# Shaping a nanobody against an ArsR/SmtB family regulator

The target is a metalloregulator from Actinomycetes, a transcription factor of the ArsR/SmtB family, and the sequence used may be just one domain of it.

Target sequence: MPEDDVFLALANPVRRRLLQLLAEGPRTAGDLADQFELSRPAVAEHLQVLRRAALVCDEPRGRQRHYHLTAEPLAQVGAW

Starting nanobody: EVQLVESGGGLVQAGGSLRLSCVASGITIGDLLLAWYRQPPGNERDWVATIHGELKLYADSVKGRFTVSRDNAKNTLYLQMNSLEPEDTATYYCWDFNHKIWGQGTLVTVSS

In silico complex, binder last:
């Protein structure tokens, strides 16, 4: 259920902060990792959780991926 | 028992402002993932804003005009609505992702 996926994805404070940064505009995993004391692979794993919940999508640009906030699962809760 | 009660709705002229409140009882809101939704007449509920800790997210249609906030001392979720448009006319609901409950709603009517 989308509300369950959103709840689980946002239970972690790192993922909440990541999503807040993406609400300000698209970013690469490297840009996001610079904001935390985490490795790029650790940030990438958090981003995959957000992507599986459809809260983030990504777009390749050359050899880098730009991550974007998406609100689709939030809209789906309202359809009840 | 957990309850959410919205208030602050009413009739307002286009360009005006309103602040909605959602008072929670039976729980402490500071750790909750909460949201505002709205249901325009004859339509499905649309997402408006979400708050969890410092995280605040907004639907594109309200960005820059609406601000979600909470007051933990009053156990209350707020929605500050500025620059209101007739398209903002709806019944506004608060939603608690943790307990999967809706409030009863408060009607906002924006006249041109």
């Amino acid at each position: 259920m989308p509300e369950d996926d959103v709840f689980l994805a946002l239970a972690n404070p790192v993922r909440r902060r990541l999503l807040q940064l993406l609400a300000e505009g698209p970013r690469t995993a490297g840009d996001l990792a610079d904001q935390f004391e985490l490795s790029r692979p650790a940030v990438a794993e958090h981003l995959q959780v957000l992507r599986r919940a459809a809260l983030v999508c990504d777009e390749p640009r050359g050899r880098q991926r730009h991550y974007h906030l998406t609100a689709e699962p939030l809209a789906q809760v309202g359809a009840w | 028992e957990v309850q959410l009660v919205e208030s602050g709705g009413g009739l307002v002229q286009a360009g005006g402002s309103l602040r909605l409140s959602c008072v929670a009882s039976g729980i402490t809101i500071g750790d909750l993932l909460l949201a505002w939704y709205r249901q325009p007449p004859g339509n499905e509920r649309d997402w408006v804003a979400t708050i969890h800790g410092e995280l605040k997210l907004y639907a594109d249609s309200v960005k820059g005009r609406f601000t979600v906030s909470r007051d933990n001392a009053k156990n209350t979720l707020y929605l500050q609505m500025n620059s209101l448009e007739p398209e903002d006319t709806a019944t506004y609901y608060c939603w608690d992702f943790n307990h999967k409950i809706w409030g009863q709603g408060t009607l906002v009517t924006v006249s041109s």

The site is mostly helical. It takes in the target's N-terminal stretch (Glu3, Asp4, Val6, Phe7, Leu10, Ala11), a nearby segment bearing Arg16, Leu19 and Gln20, and a C-terminal region including Leu69, Ala71, Leu74, Val77 and Gly78. Residues are numbered sequentially along each chain, not by an antibody scheme.

All structures and binding changes here are computational predictions, not experimental observations. Each mutant is built on and compared with the current lead, initially the starting nanobody.

## CDR2 and CDR3 contacts

L55Q replaces a CDR2 leucine that packs against the target's Leu10, Arg16, Leu19 and Gln20. The mutant scores far below the current lead. Gln55 hydrogen-bonds to Arg16 and still touches Gln20, but loses both leucines. A new polar bond apparently cannot pay for the lost hydrophobic packing.

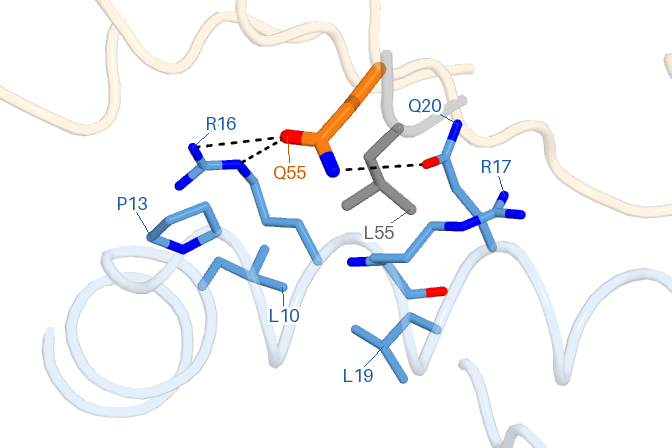
L55Q near the target's Leu10, Arg16, Leu19 and Gln20, with the old side chain gray, the new one orange and target residues blue. These views use one predicted model apiece and draw its polar contacts as dashes; the text goes by what most predictions agree on, which may be fewer bonds.

K100M changes a CDR3 lysine that rests against the target's Glu3 and forms a salt bridge with Asp4. The modelled interaction gets much weaker. Methionine keeps the Glu3 contact but cannot form the bridge, which suggests that this acidic patch favors a positive charge.

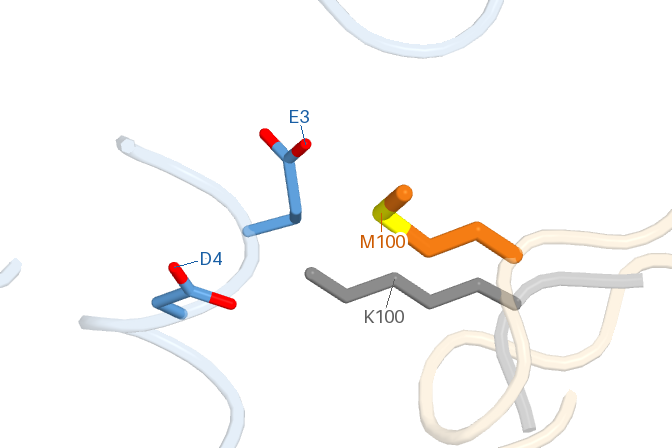
K100M beside the target's Glu3 and Asp4.

T50G/H52Q alters two CDR2 residues: Thr50 only grazes the target's Leu74, while His52 lies against Arg16. The pair is expected to reduce affinity greatly. The model finds no reliable docking arrangement, and the effects of a more flexible backbone and a lost ring cannot be separated.

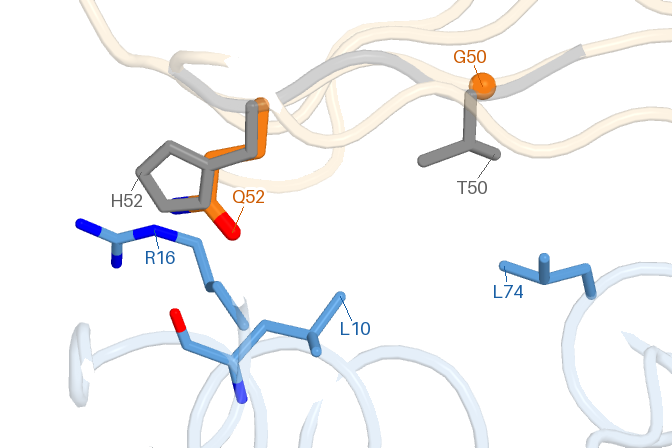
T50G/H52Q with the target's Leu10, Arg16 and Leu74.

K56R/N98Q changes CDR2's Lys56, whose backbone hydrogen-bonds to the target's Gln20, and CDR3's Asn98, which touches Phe7. This mutant is expected to be a stronger binder and becomes the current lead. Both contacts persist. Elsewhere, the binder's Asp31 gains a salt bridge with the target's Arg16, and its His52 a hydrogen bond to the Leu10 backbone. A small shift in fit may be responsible, but neither substitution can be credited alone.

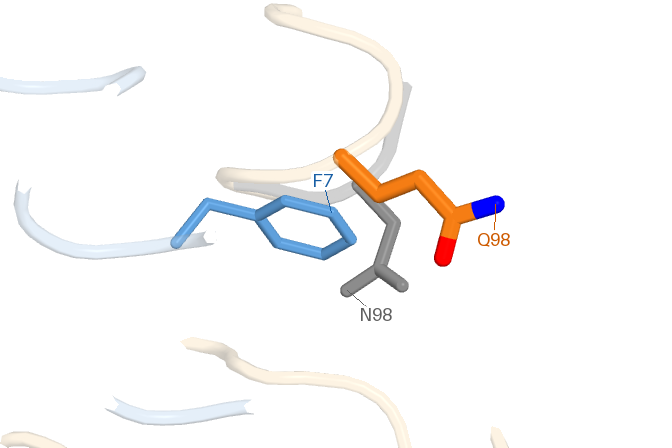
N98Q next to the target's Phe7.

## Along the CDR2 loop

G53Y adds a large ring where the binder's glycine has no consistent target contact. The mutant scores about level with the current lead and is not kept. Tyr53 packs against the target's Arg16, but the binder's Asp31 salt bridge and His52 bond to the Leu10 backbone disappear. Gain and loss may cancel.

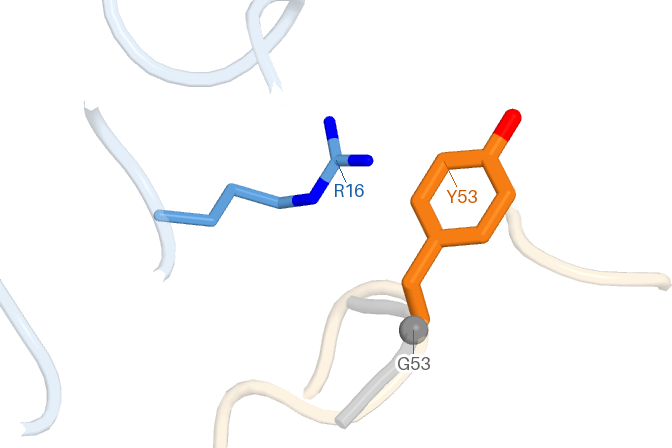
G53Y beside the target's Arg16.

E54Q removes the charge from a binder residue that just brushes the target's Gln20. Predicted affinity is essentially unchanged, so Glu54 stays. Glutamine is equally peripheral, and the charge here seems to matter little.

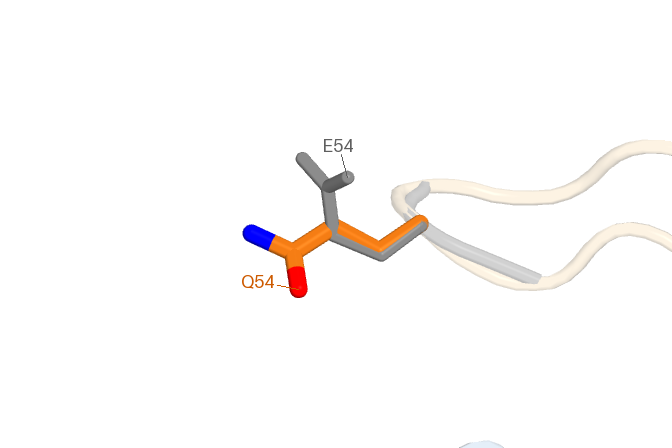
E54Q, with no target residue close enough to be drawn.

R56H/Q98R revisits the binder's backbone bond to the target's Gln20 and its contact with Phe7. The modelled interaction holds steady, and the current lead remains. Both contacts survive, as is reasonable for a bond made by the backbone and a side chain long enough to lie against a ring. The binder's Asp31 bridge and His52 bond to Leu10 again vanish, along with Trp95's contact with the target's Glu3, so these may be dispensable.

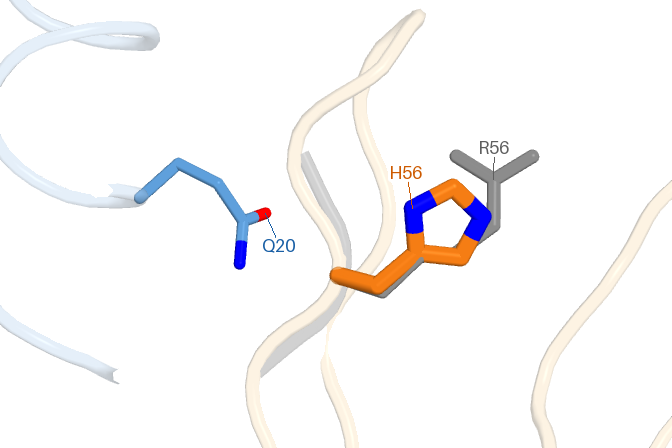
R56H by the target's Gln20.

L57I reshapes a binder side chain that packs against the target's Leu19 and Leu69. It scores about the same as the current lead and is not adopted. Isoleucine retains only Leu69, but a similarly sized hydrophobic group appears sufficient.

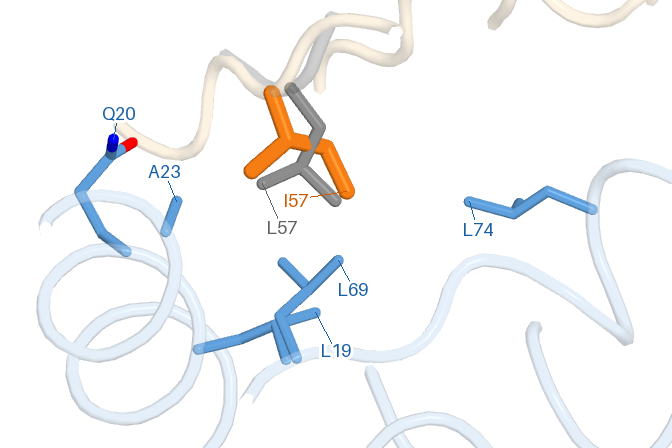
L57I among the target's Leu19, Ala23, Leu69 and Leu74.

## The target's nonpolar face

F97L removes a CDR3 ring that spans the target's Glu3, Val6, Leu74 and Val77. The mutant is expected to be a far weaker binder. Leu97 touches only Phe7, while the binder's Leu33 loses the target's Val6 and its Tyr37 stops packing on Leu74. New polar contacts from the binder's Tyr37 and Lys100 do not compensate. The ring probably fills a space between the two ends of the target chain that leucine cannot.

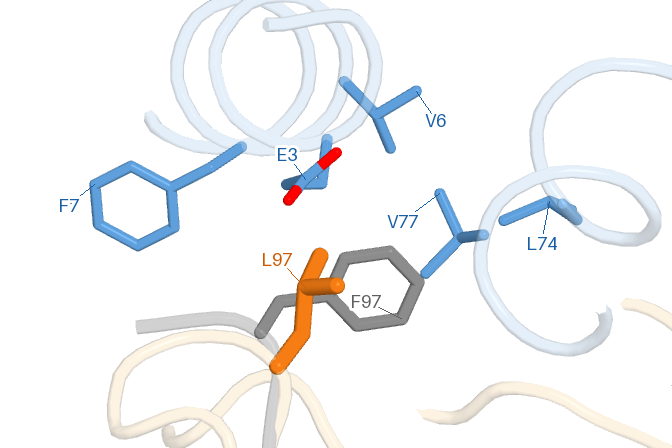
F97L amid the target's Glu3, Val6, Phe7, Leu74 and Val77.

L57S puts a small polar residue in place of the leucine touching the target's Leu19 and Leu69. The modelled interaction becomes much weaker, and no dependable pose emerges. Since isoleucine is tolerated, the likely requirement is nonpolar bulk rather than leucine's exact shape.

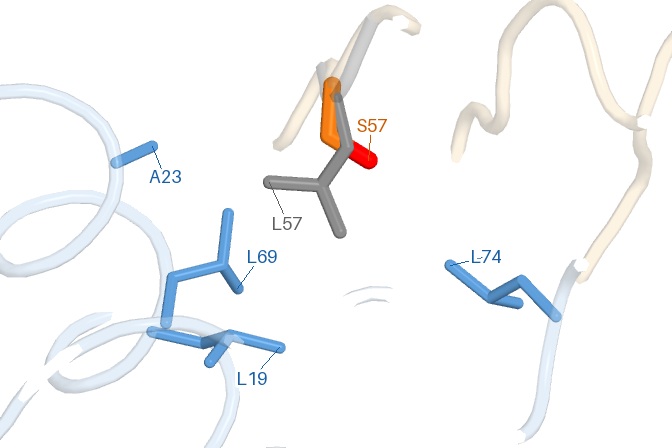
L57S overlaid on the current lead's pose, near the target's Leu19, Ala23, Leu69 and Leu74.

T50Y enlarges the binder threonine that skims the target's Leu74. It scores far below the current lead. Tyr50 reaches the target's Leu10, but the binder's Leu33 loses both Val6 and Leu10. The ring seems to crowd out existing packing.

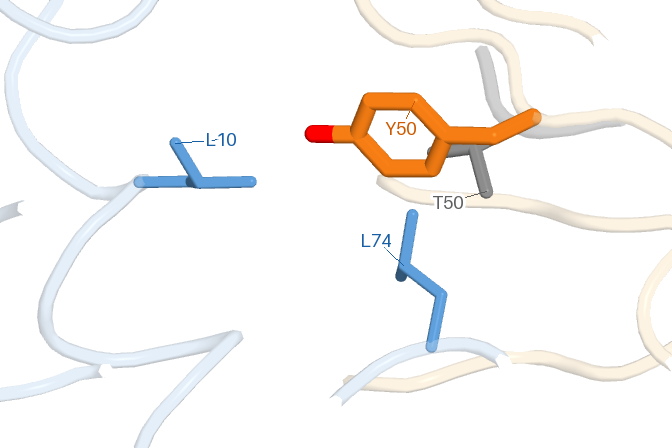
T50Y with the target's Leu10 and Leu74.

L55I/F97N changes the binder leucine against the target's Arg16, Leu19 and Gln20, together with the ring against Glu3, Val6, Leu74 and Val77. A large drop in affinity is expected, and the complex cannot be modelled with confidence. Given the F97L result, losing the ring could suffice, leaving isoleucine's own effect unknown.

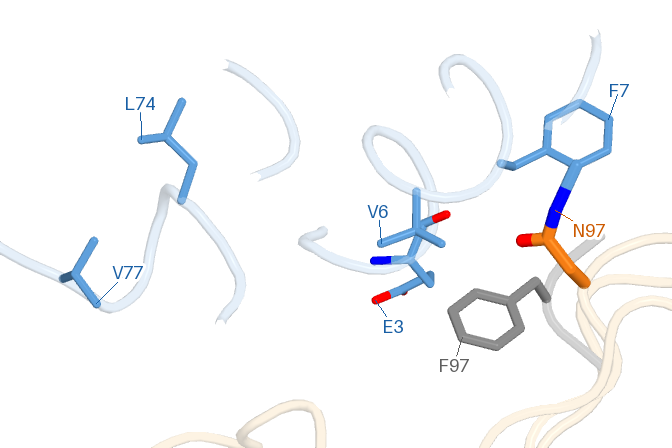
F97N near the target's Glu3, Val6, Phe7, Leu74 and Val77.

## Contacts from all three CDRs

D31Y/L55V replaces the CDR1 aspartate paired with the target's Arg16 and shortens the CDR2 leucine touching Arg16, Leu19 and Gln20. The mutant scores far lower, with no convincing pose. Other mutants lose the Asp31 bridge at no evident cost, so valine's shorter reach or tyrosine's bulk is a likelier cause, though neither is isolated.

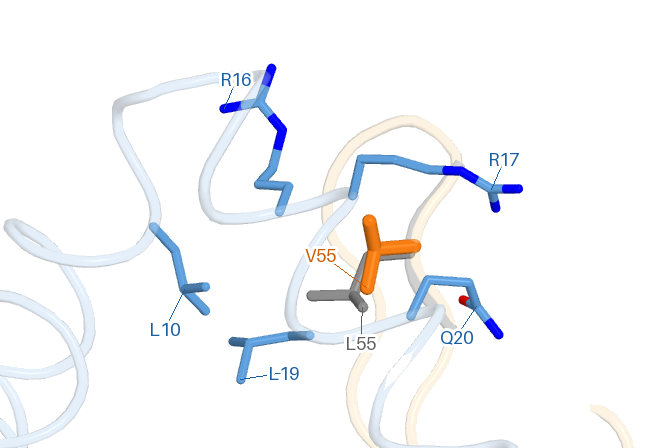
L55V near the target's Leu10, Arg16, Leu19 and Gln20.

Q98I/K100N alters the CDR3 residues that meet the target's Phe7 and its Glu3–Asp4 pair, respectively. This mutant is expected to be a much weaker binder, and its placement is uncertain. Losing the lysine's charge would fit the K100M result, although isoleucine may also contribute.

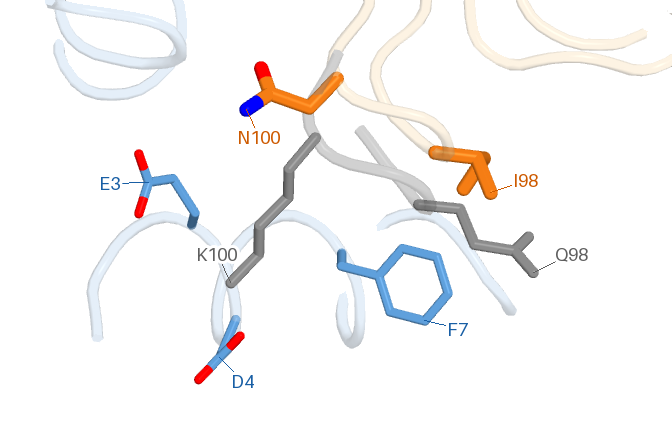
Q98I/K100N with the target's Glu3, Asp4 and Phe7.

L33V trims a CDR1 leucine that packs against the target's Val6, Phe7 and Leu10. The modelled interaction weakens sharply. Valine keeps Phe7 and Leu10 but misses Val6, and the binder's Asp31 bridge is lost. Hydrophobic character alone seems insufficient without leucine's reach.

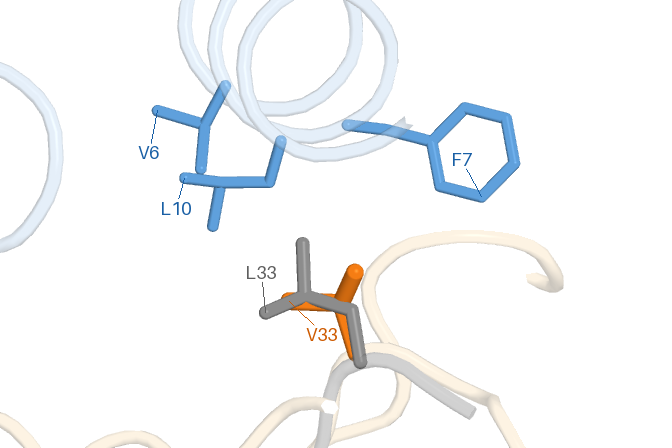
L33V against the target's Val6, Phe7 and Leu10.

Q98L makes the binder residue lying on the target's Phe7 nonpolar. No real change in affinity is expected, and Gln98 stays. Leucine makes the same contact, as do asparagine, glutamine and arginine, suggesting that this position is indifferent to polarity.

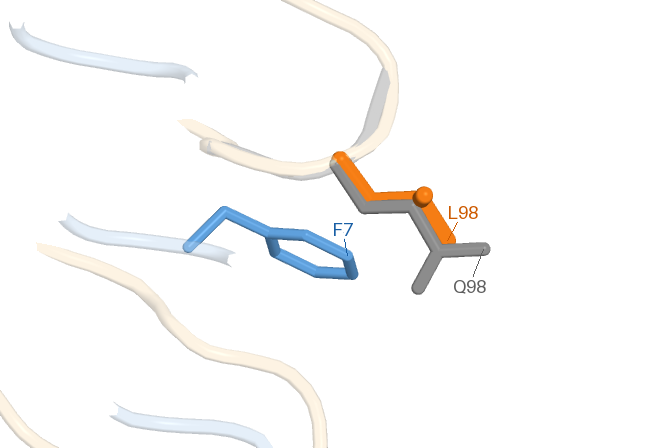
Q98L beside the target's Phe7.

H52F replaces a CDR2 histidine that packs against the target's Arg16 and hydrogen-bonds to both it and the Leu10 backbone. The substitution is expected to enhance affinity and is kept. Phe52 gives up those bonds, and the binder's Asp31 bridge goes too, but the ring now packs against Phe7, Leu10, Ala11 and Arg16. Broader nonpolar contact probably outweighs the polar losses.

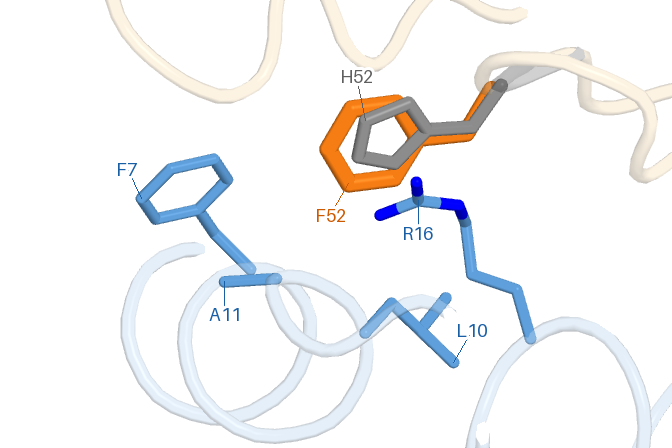
H52F among the target's Phe7, Leu10, Ala11 and Arg16.

## What this target asks of a binder

The best design carries H52F/K56R/N98Q. It scores far above the starting nanobody, and its interface is predicted with confidence.

Final sequence: EVQLVESGGGLVQAGGSLRLSCVASGITIGDLLLAWYRQPPGNERDWVATIFGELRLYADSVKGRFTVSRDNAKNTLYLQMNSLEPEDTATYYCWDFQHKIWGQGTLVTVSS

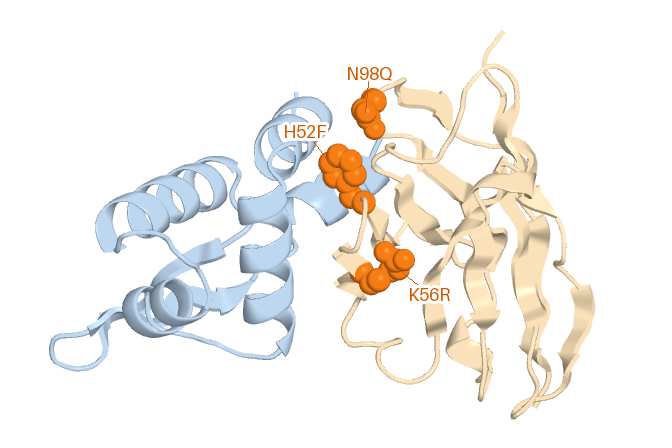
The final complex, with the target pale blue, the binder pale orange and side chains that differ from the start as orange spheres.

The predictions favor well-fitted hydrophobic side chains. On the binder, these are Leu33 against the target's Val6 and Phe7, Phe52 across Phe7 to Arg16, Leu55 between Leu10 and Leu19, leucine or isoleucine at 57 against Leu69, and Phe97 spanning Val6, Leu74 and Val77. The clearest preference for a charge is the binder's Lys100, opposite the target's Glu3 and Asp4. Framework residues Tyr37, Arg45, Trp47 and Trp102 cover the target's C-terminal region but are untested.

Binder positions 53, 54, 56 and 98 accept some variation. The predictions argue against shrinking the hydrophobic anchors or making them polar, neutralizing position 100, and putting a bulky ring at position 50.